Changing a nanobody against Coenzyme PQQ synthesis D

The target is Coenzyme PQQ synthesis D from Desulfatibacillum.

Target sequence: MKSHRKKGRAGASDKKQETALISREEALAVVPMKNRDVVETRLESGDVVLEYPVTVRPFIAGIMKRIGRKAPPVQIKRIQLDALGTATWDMIDGEKSVGRLIKAFAGQYRLHPKEAETSVTQFIRELGKRGLIGLS

Starting nanobody, numbered sequentially along the chain: DVQLVESGGGVVQPGGSLRLSCVASGYTSSTYLMGWYRQAPGKEREKVAHILYSGGTNYADSAKGRFTISRDESKNTVYLQMNSLRPEDTAAYYCRADTSMISPGYWGQGTLVTVSS

Predicted complex (target, then binder):
Amino acid sequence: MKSHRKKGRAGASDKKQETALISREEALAVVPMKNRDVVETRLESGDVVLEYPVTVRPFIAGIMKRIGRKAPPVQIKRIQLDALGTATWDMIDGEKSVGRLIKAFAGQYRLHPKEAETSVTQFIRELGKRGLIGLS
Amino acid sequence: DVQLVESGGGVVQPGGSLRLSCVASGYTSSTYLMGWYRQAPGKEREKVAHILYSGGTNYADSAKGRFTISRDESKNTVYLQMNSLRPEDTAAYYCRADTSMISPGYWGQGTLVTVSS
Repeated sequence: MKSHRKKGRAGASDKKQETALISREEALAVVPMKNRDVVETRLESGDVVLEYPVTVRPFIAGIMKRIGRKAPPVQIKRIQLDALGTATWDMIDGEKSVGRLIKAFAGQYRLHPKEAETSVTQFIRELGKRGLIGLS
Repeated sequence: DVQLVESGGGVVQPGGSLRLSCVASGYTSSTYLMGWYRQAPGKEREKVAHILYSGGTNYADSAKGRFTISRDESKNTVYLQMNSLRPEDTAAYYCRADTSMISPGYWGQGTLVTVSS
């Protein structure tokens, strides 16, 4: 039995859907650029560690002020990429589009194109969510 | 989470062969990259070989022609067949998996290989 999720609010919100959608070609043409505030360190394994500032949320800053502590304007977060993430991060140069990164990744690792697209687009999304890259 | 358990290490004479196994468990998604690394006493850990999910392989110069990495998908196991072993191959051998790109890779606890006459 093939069961479709009922088209609820999404079908009724065609205007919102239109403004939220970009074509696949438009998404693949986006060019990521590394945030210059990110500090890179490379471990003996070859893995890259990224350290980056995040803004303390206003709620937390307000609590700190009330208890007499200075609210720091930023916190430093860090993440470690594995070998695949490190290789892809190293390809981000402010010139290659997402589509080109996918092709390079698939070629280097001999992946099926769909698998490479899924992996790289998810990785780029995760980097963007953390402010590690900008998109243009 | 991925758990990796290596086995197959031991003591062998120069010119001998060993087959290392790495069984992956605890994770149902495909692993993109699996590999073998080694660390001799007093040396830095170095890559020996890796195998992609698609089956493509890559070898360090020290391993080419003597070692073969392979995968049995039905057993979630990666192998390292080591032939023509030399004393300089003596090391702890570690399995590694790279699965999520934005988090550290996973390591096994290692299996010891000793090549001595």

All structures and shifts in binding described here are computed, and none has been checked by experiment.

The first variant, S103Y/P104V, alters the binder's CDR3 loop, where S103 forms backbone hydrogen bonds with target Q80 and D82, and P104 rests against Q80. With these changes applied, predicted binding is greatly reduced. No reliable bound structure emerges. Adding a bulky ring while removing the rigid proline may disturb the backbone pairing.

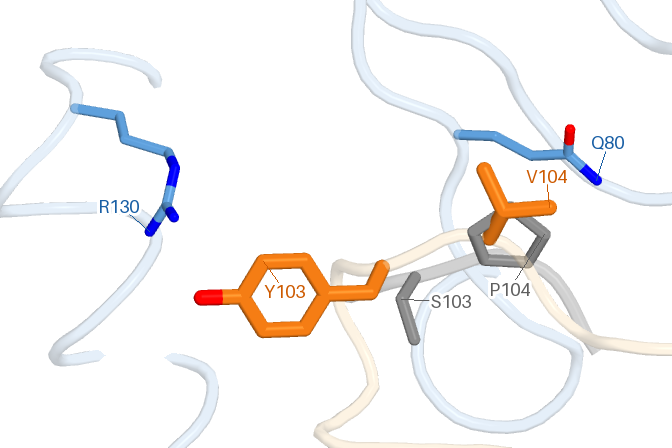
S103Y/P104V near target Q80 and R130, with old side chains gray, new ones orange and target residues blue. These views use one predicted model apiece and draw its polar contacts as dashes; the text follows the consensus of the predictions, so the two can differ.

R96K/G105K changes an arginine that forms a salt bridge with target D47 and a glycine that grazes target D82. For this variant, modelled binding deteriorates sharply, and the binder's placement is uncertain. Lysine keeps the positive charge, so the cause may be lost arginine geometry, crowding at position 105, or both.

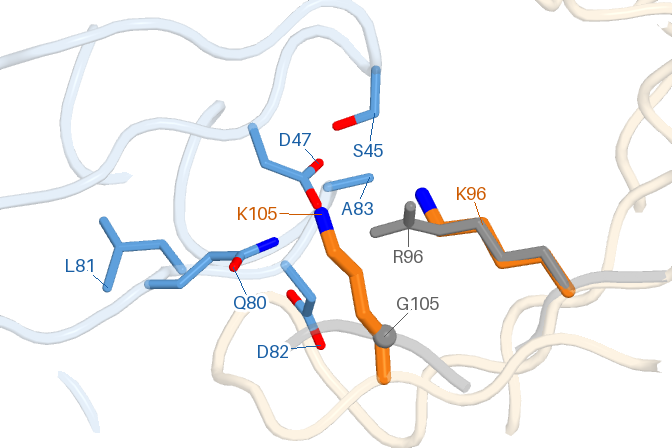
R96K/G105K overlaid on the parent's pose, near target D47, Q80 and D82.

Y32N/I102F replaces a CDR1 tyrosine lying against target L84 and an isoleucine nestled among target I79, L81, F123 and E126. The pair leaves the binder's predicted hold much looser, with no dependable model of the complex. Asparagine may cover L84 poorly, or phenylalanine may be the wrong shape for the largely hydrophobic patch.

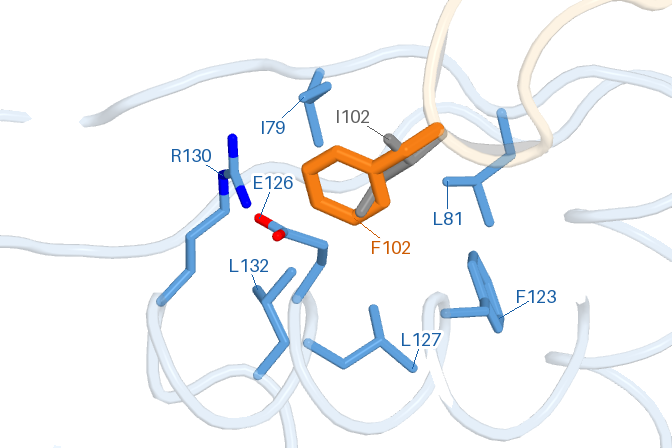
I102F among target I79, L81, F123 and E126.

In S54F/S100R, the first serine hydrogen-bonds to the backbone of target R110, and the second uses its own backbone to bond to target D82. The variant is classified by prediction as affinity-enhancing. F54 lies against target L111 and H112, while R100 keeps the backbone bond. Surface buried by the ring may help, as may positive charge near the acidic D82. This becomes the parent sequence.

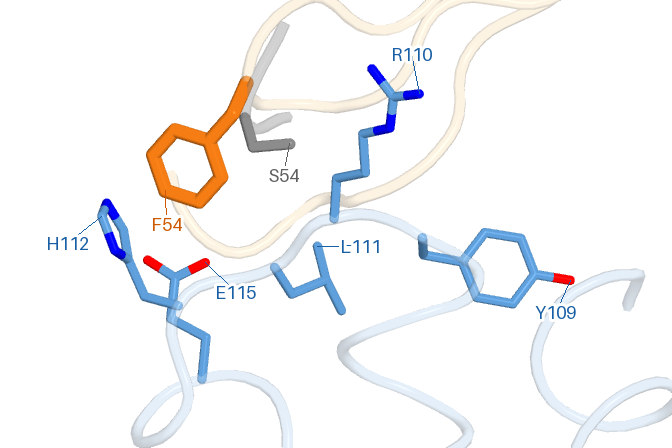
S54F beside target R110, L111 and H112.

Y32F/G105R alters the tyrosine, which now touches target L84 and L111, and the glycine beside target D82. This variant is expected to bind far less avidly than the parent sequence, and it cannot be placed with confidence. A long arginine may not fit where glycine sat, though loss of the tyrosine hydroxyl could also matter.

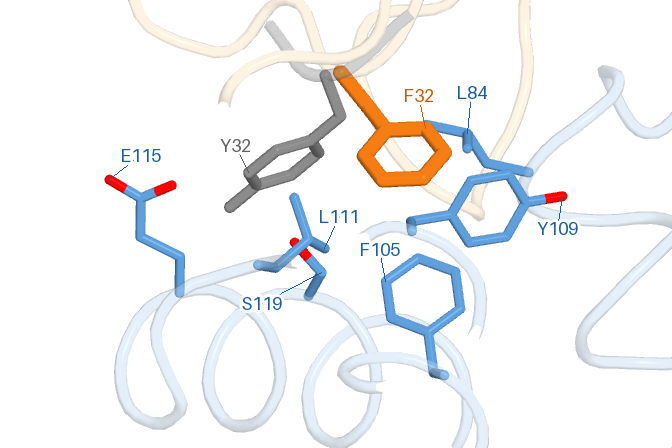
Y32F overlaid on the parent's pose, near target L84, L111 and S119.

Y32R/L52N changes the same tyrosine and a CDR2 leucine that leans on target Y109 and R110. Together, the changes increase the binder's computed affinity. R32 still touches target L84 and adds a hydrogen bond to S119. N52 bonds to the backbone of target Y109 and R110 and touches L111. Binder L33 and H50 also meet Y109, and binder S103 gains a bond to D82, while F54 loses target L111 and P104 loses target Q80. Satisfying the target's polar groups plausibly outweighs those losses. Both changes enter the parent sequence.

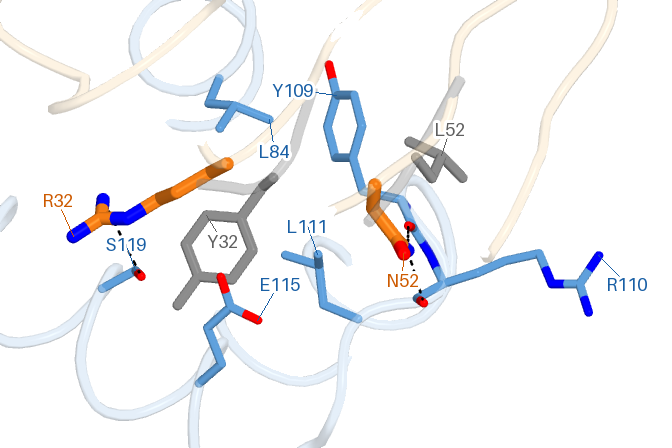
Y32R/L52N with target L84, Y109, R110 and S119.

R100S/I102T replaces the arginine whose backbone bonds to target D82 and the isoleucine against target I79, L81 and F123. With both applied, predicted binding is roughly maintained. S100 keeps the backbone bond. T102 gives up I79 and L81 but retains F123 and hydrogen-bonds to target E126, so a polar gain may offset lost packing. The parent sequence stays as it is.

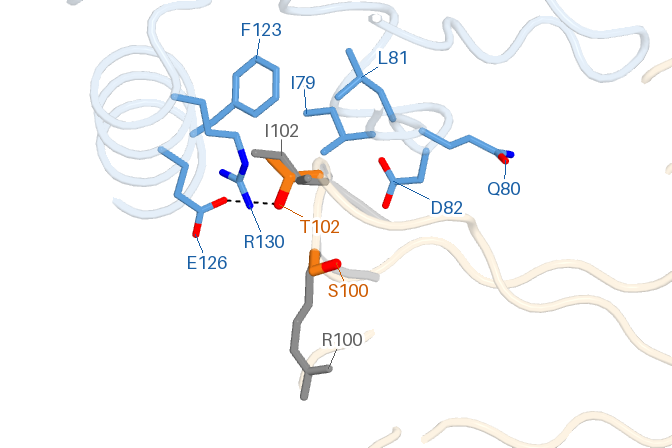
R100S/I102T near target D82, F123 and E126.

H50R/R100I exchanges the histidine against target Y109 and the arginine bonded through its backbone to target D82. Modelled binding deteriorates greatly, and no trustworthy pose is found. Arginine may be too long for the space beside Y109, or the branched isoleucine may strain CDR3.

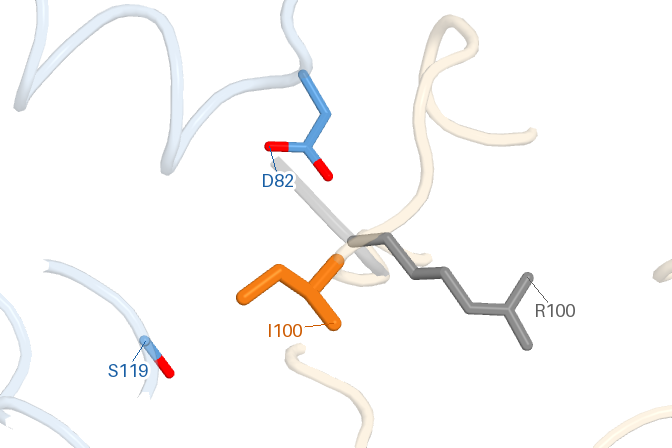
R100I overlaid on the parent's pose, near target D82 and S119.

N58D/P104D alters two peripheral residues: N58 brushes target Q108, and P104 brushes target Q80 and D82. The predicted hold becomes far looser, with the binding geometry unresolved. An added acid near D82 could be repelled, and removing proline could make the loop more flexible.

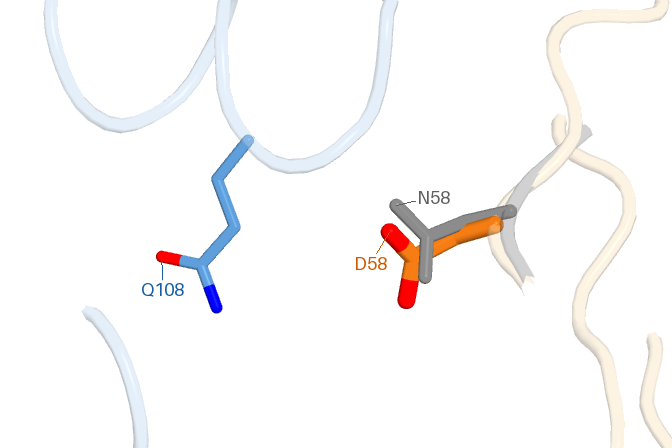
N58D overlaid on the parent's pose, beside target Q108.

H50L/T99N changes the histidine on target Y109 and a threonine whose backbone bonds to target D82. The prediction classes it as strongly affinity-reducing. L50 makes no lasting contact, N99 keeps the backbone bond, and binder S103 loses its extra bond to D82. Losing the ring contact with Y109 may contribute, but neither change is tested alone.

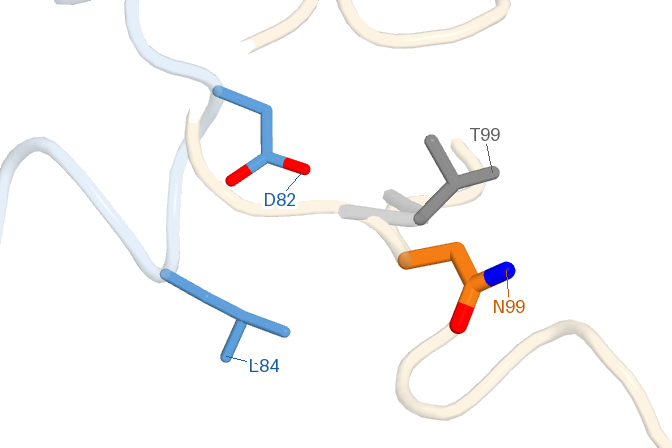
T99N beside target D82 and L84.

R96G/I102L replaces the salt-bridge partner of target D47 and the isoleucine on target I79, L81 and F123. The variant is expected to bind much less avidly than the parent sequence, and its position on the target is unclear. Glycine cannot form the salt bridge, a likely cost, and leucine's different branching may add to it.

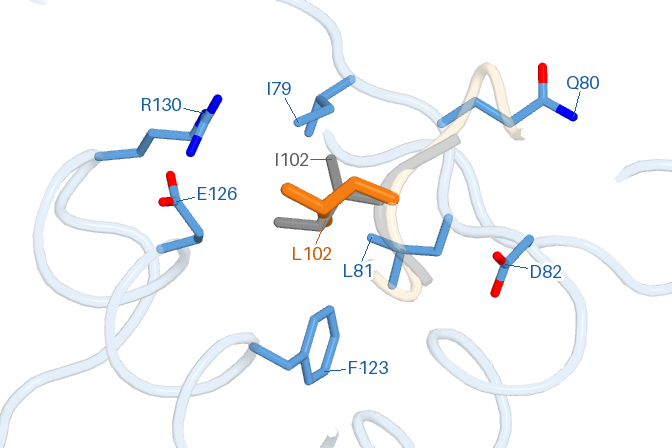
I102L among target I79, L81 and F123.

G56L/R100Y alters a glycine that skims target R110 and the arginine next to target D82. The changes greatly decrease computed affinity. Yet L56 rests on R110, and Y100 keeps its backbone bond, hydrogen-bonds to target T88 and reaches a pocket including L84, G85, F105 and F123. The added contacts do not explain the decline. Binder M101 already uses that pocket, so competition for space is one possibility.

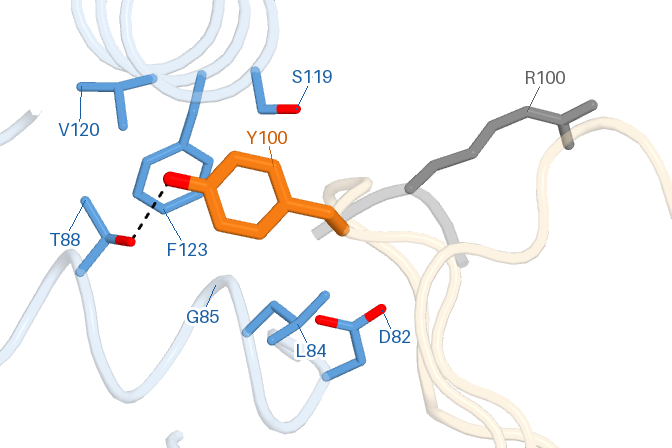
R100Y among target L84, T88, S119 and F123.

R100S/G105A changes that arginine again, along with the glycine lightly touching target D47, Q80 and D82. With these applied, predicted binding is reduced. Both new residues only graze D82. Binder S103 loses its extra bond to D82 and binder D98 loses target L84, although some contacts form elsewhere. Since R100S was tolerated alongside I102T, the added methyl at position 105 may be shifting the loop.

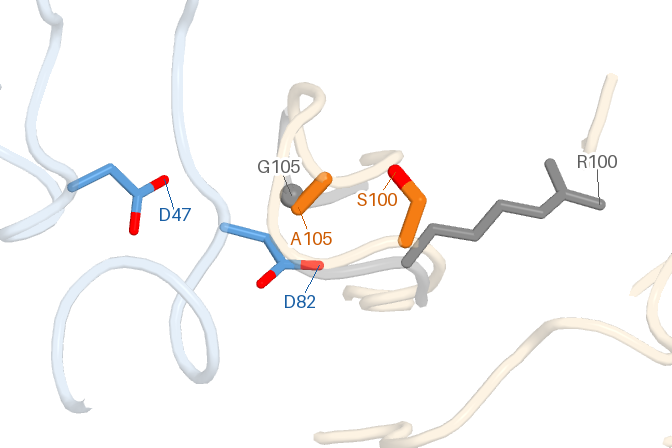
R100S/G105A near target D47 and D82.

I102F/P104R replaces the isoleucine on target I79, L81 and F123 and the proline at the edge of target Q80 and D82. Modelled binding deteriorates steeply. F102 keeps those hydrophobic contacts and adds target L127, R104 lies on Q80, and binder S103 loses its extra bond to D82. The contacts explain little, though the larger residues may strain the neighboring backbone pairing.

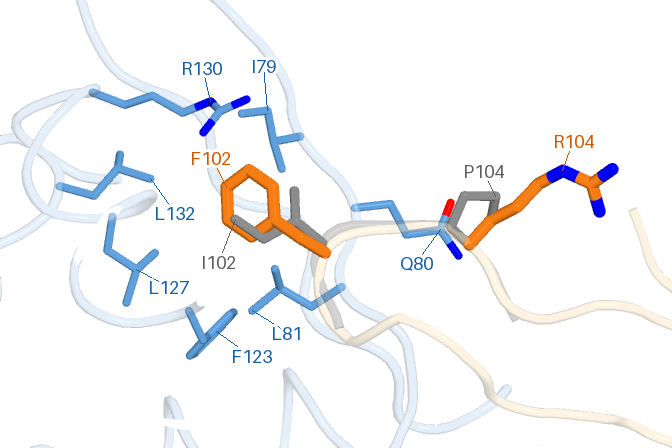
I102F/P104R with target Q80, L81, F123 and L127.

R96K/I102W alters the arginine paired with target D47 and the isoleucine on the patch around target F123. It leaves the predicted hold much looser, without a credible bound arrangement. Tryptophan may be too large here, and lysine may not reproduce arginine's forked hydrogen bonding.

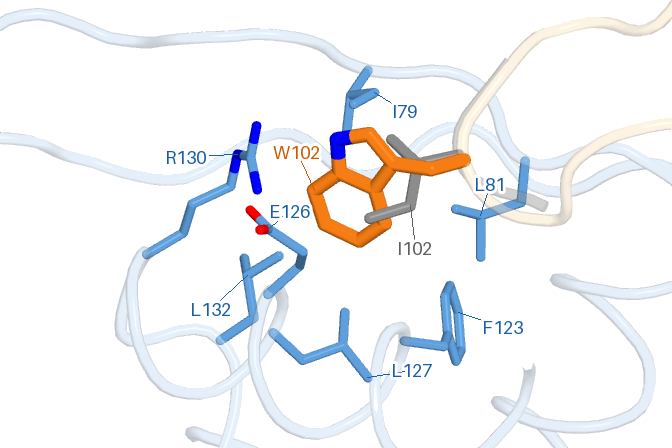
I102W among target I79, L81, F123 and L127.

T57I/R96Y changes a threonine in faint contact with target R110 and the arginine bridging to target D47. Its predicted class is strongly affinity-reducing, and the complex is too uncertain to read. Tyrosine offers D47 no countercharge, which is a plausible cause, although T57I may share responsibility.

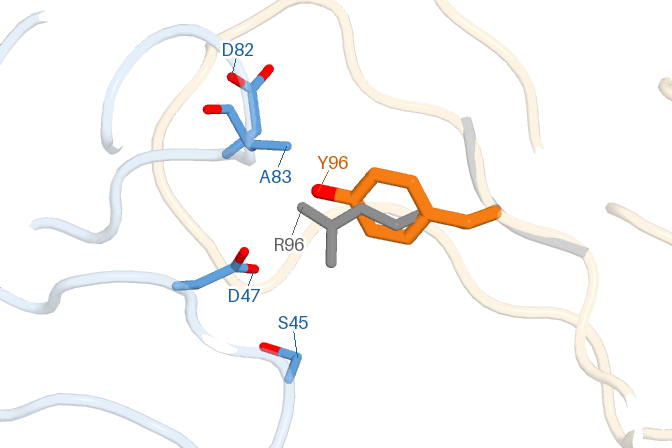
R96Y overlaid on the parent's pose, near target S45 and D47.

F54K/G56A replaces the phenylalanine, now against target H112 and E115, and the glycine skimming target R110. These changes increase the binder's predicted affinity. A56 settles against R110, while K54 only brushes E115. Binder Y53 gains packing and a hydrogen bond with E115, as L33 loses target L84 and N52 loses target L111. CDR2 may be sitting more favorably, with lysine complementing the nearby acid. Both changes are kept.

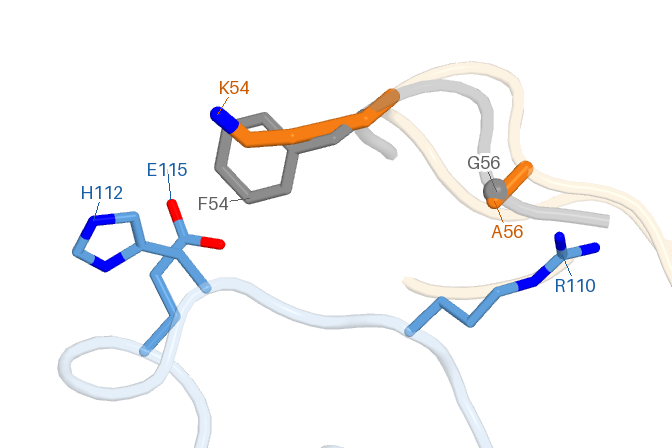
F54K/G56A near target R110, H112 and E115.

This variant is the best overall. It carries Y32R/L52N/S54K/G56A/S100R relative to the starting nanobody and is predicted to bind far better, with a confidently modelled interface.

Final sequence: DVQLVESGGGVVQPGGSLRLSCVASGYTSSTRLMGWYRQAPGKEREKVAHINYKGATNYADSAKGRFTISRDESKNTVYLQMNSLRPEDTAAYYCRADTRMISPGYWGQGTLVTVSS

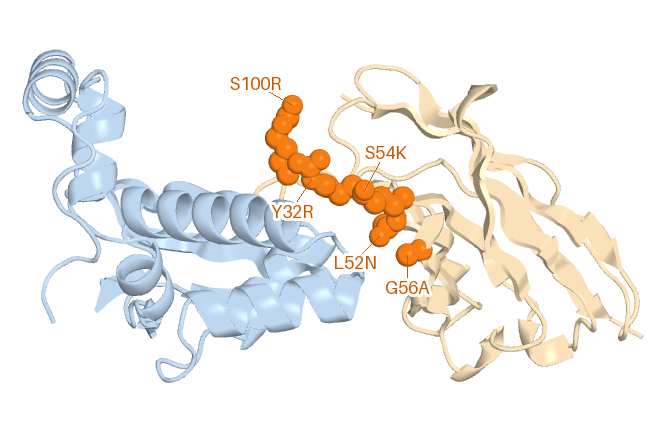
The final complex, with the target pale blue, the binder pale orange and side chains that differ from the start as orange spheres.

The predictions favor a binder whose CDR3 backbone, from positions 99 to 103, hydrogen-bonds to target Q80 and D82. M101 fills the pocket around target L84, F105 and F123, D98 bonds to the backbone of target A83, and R96 pairs with target D47. Position 102 appears to suit a compact, beta-branched residue, isoleucine or possibly threonine.

Around this core, the favored design has polar groups with partners on the target: N52 at the backbone of Y109 and R110, and Y53 and K54 near E115. It also has arginine at 32 against target L84, histidine at 50 against target Y109, a small alanine at 56 and arginine at 100.

The predictions argue against replacing binder R96, H50 or P104, enlarging G105, putting isoleucine or tyrosine at 100, or putting leucine or an aromatic residue at 102. Because the changes came in pairs, each of these preferences is an inference. Overall, the computed results favor preserving the shape of CDR3 while refining the CDR1 and CDR2 contacts beside it.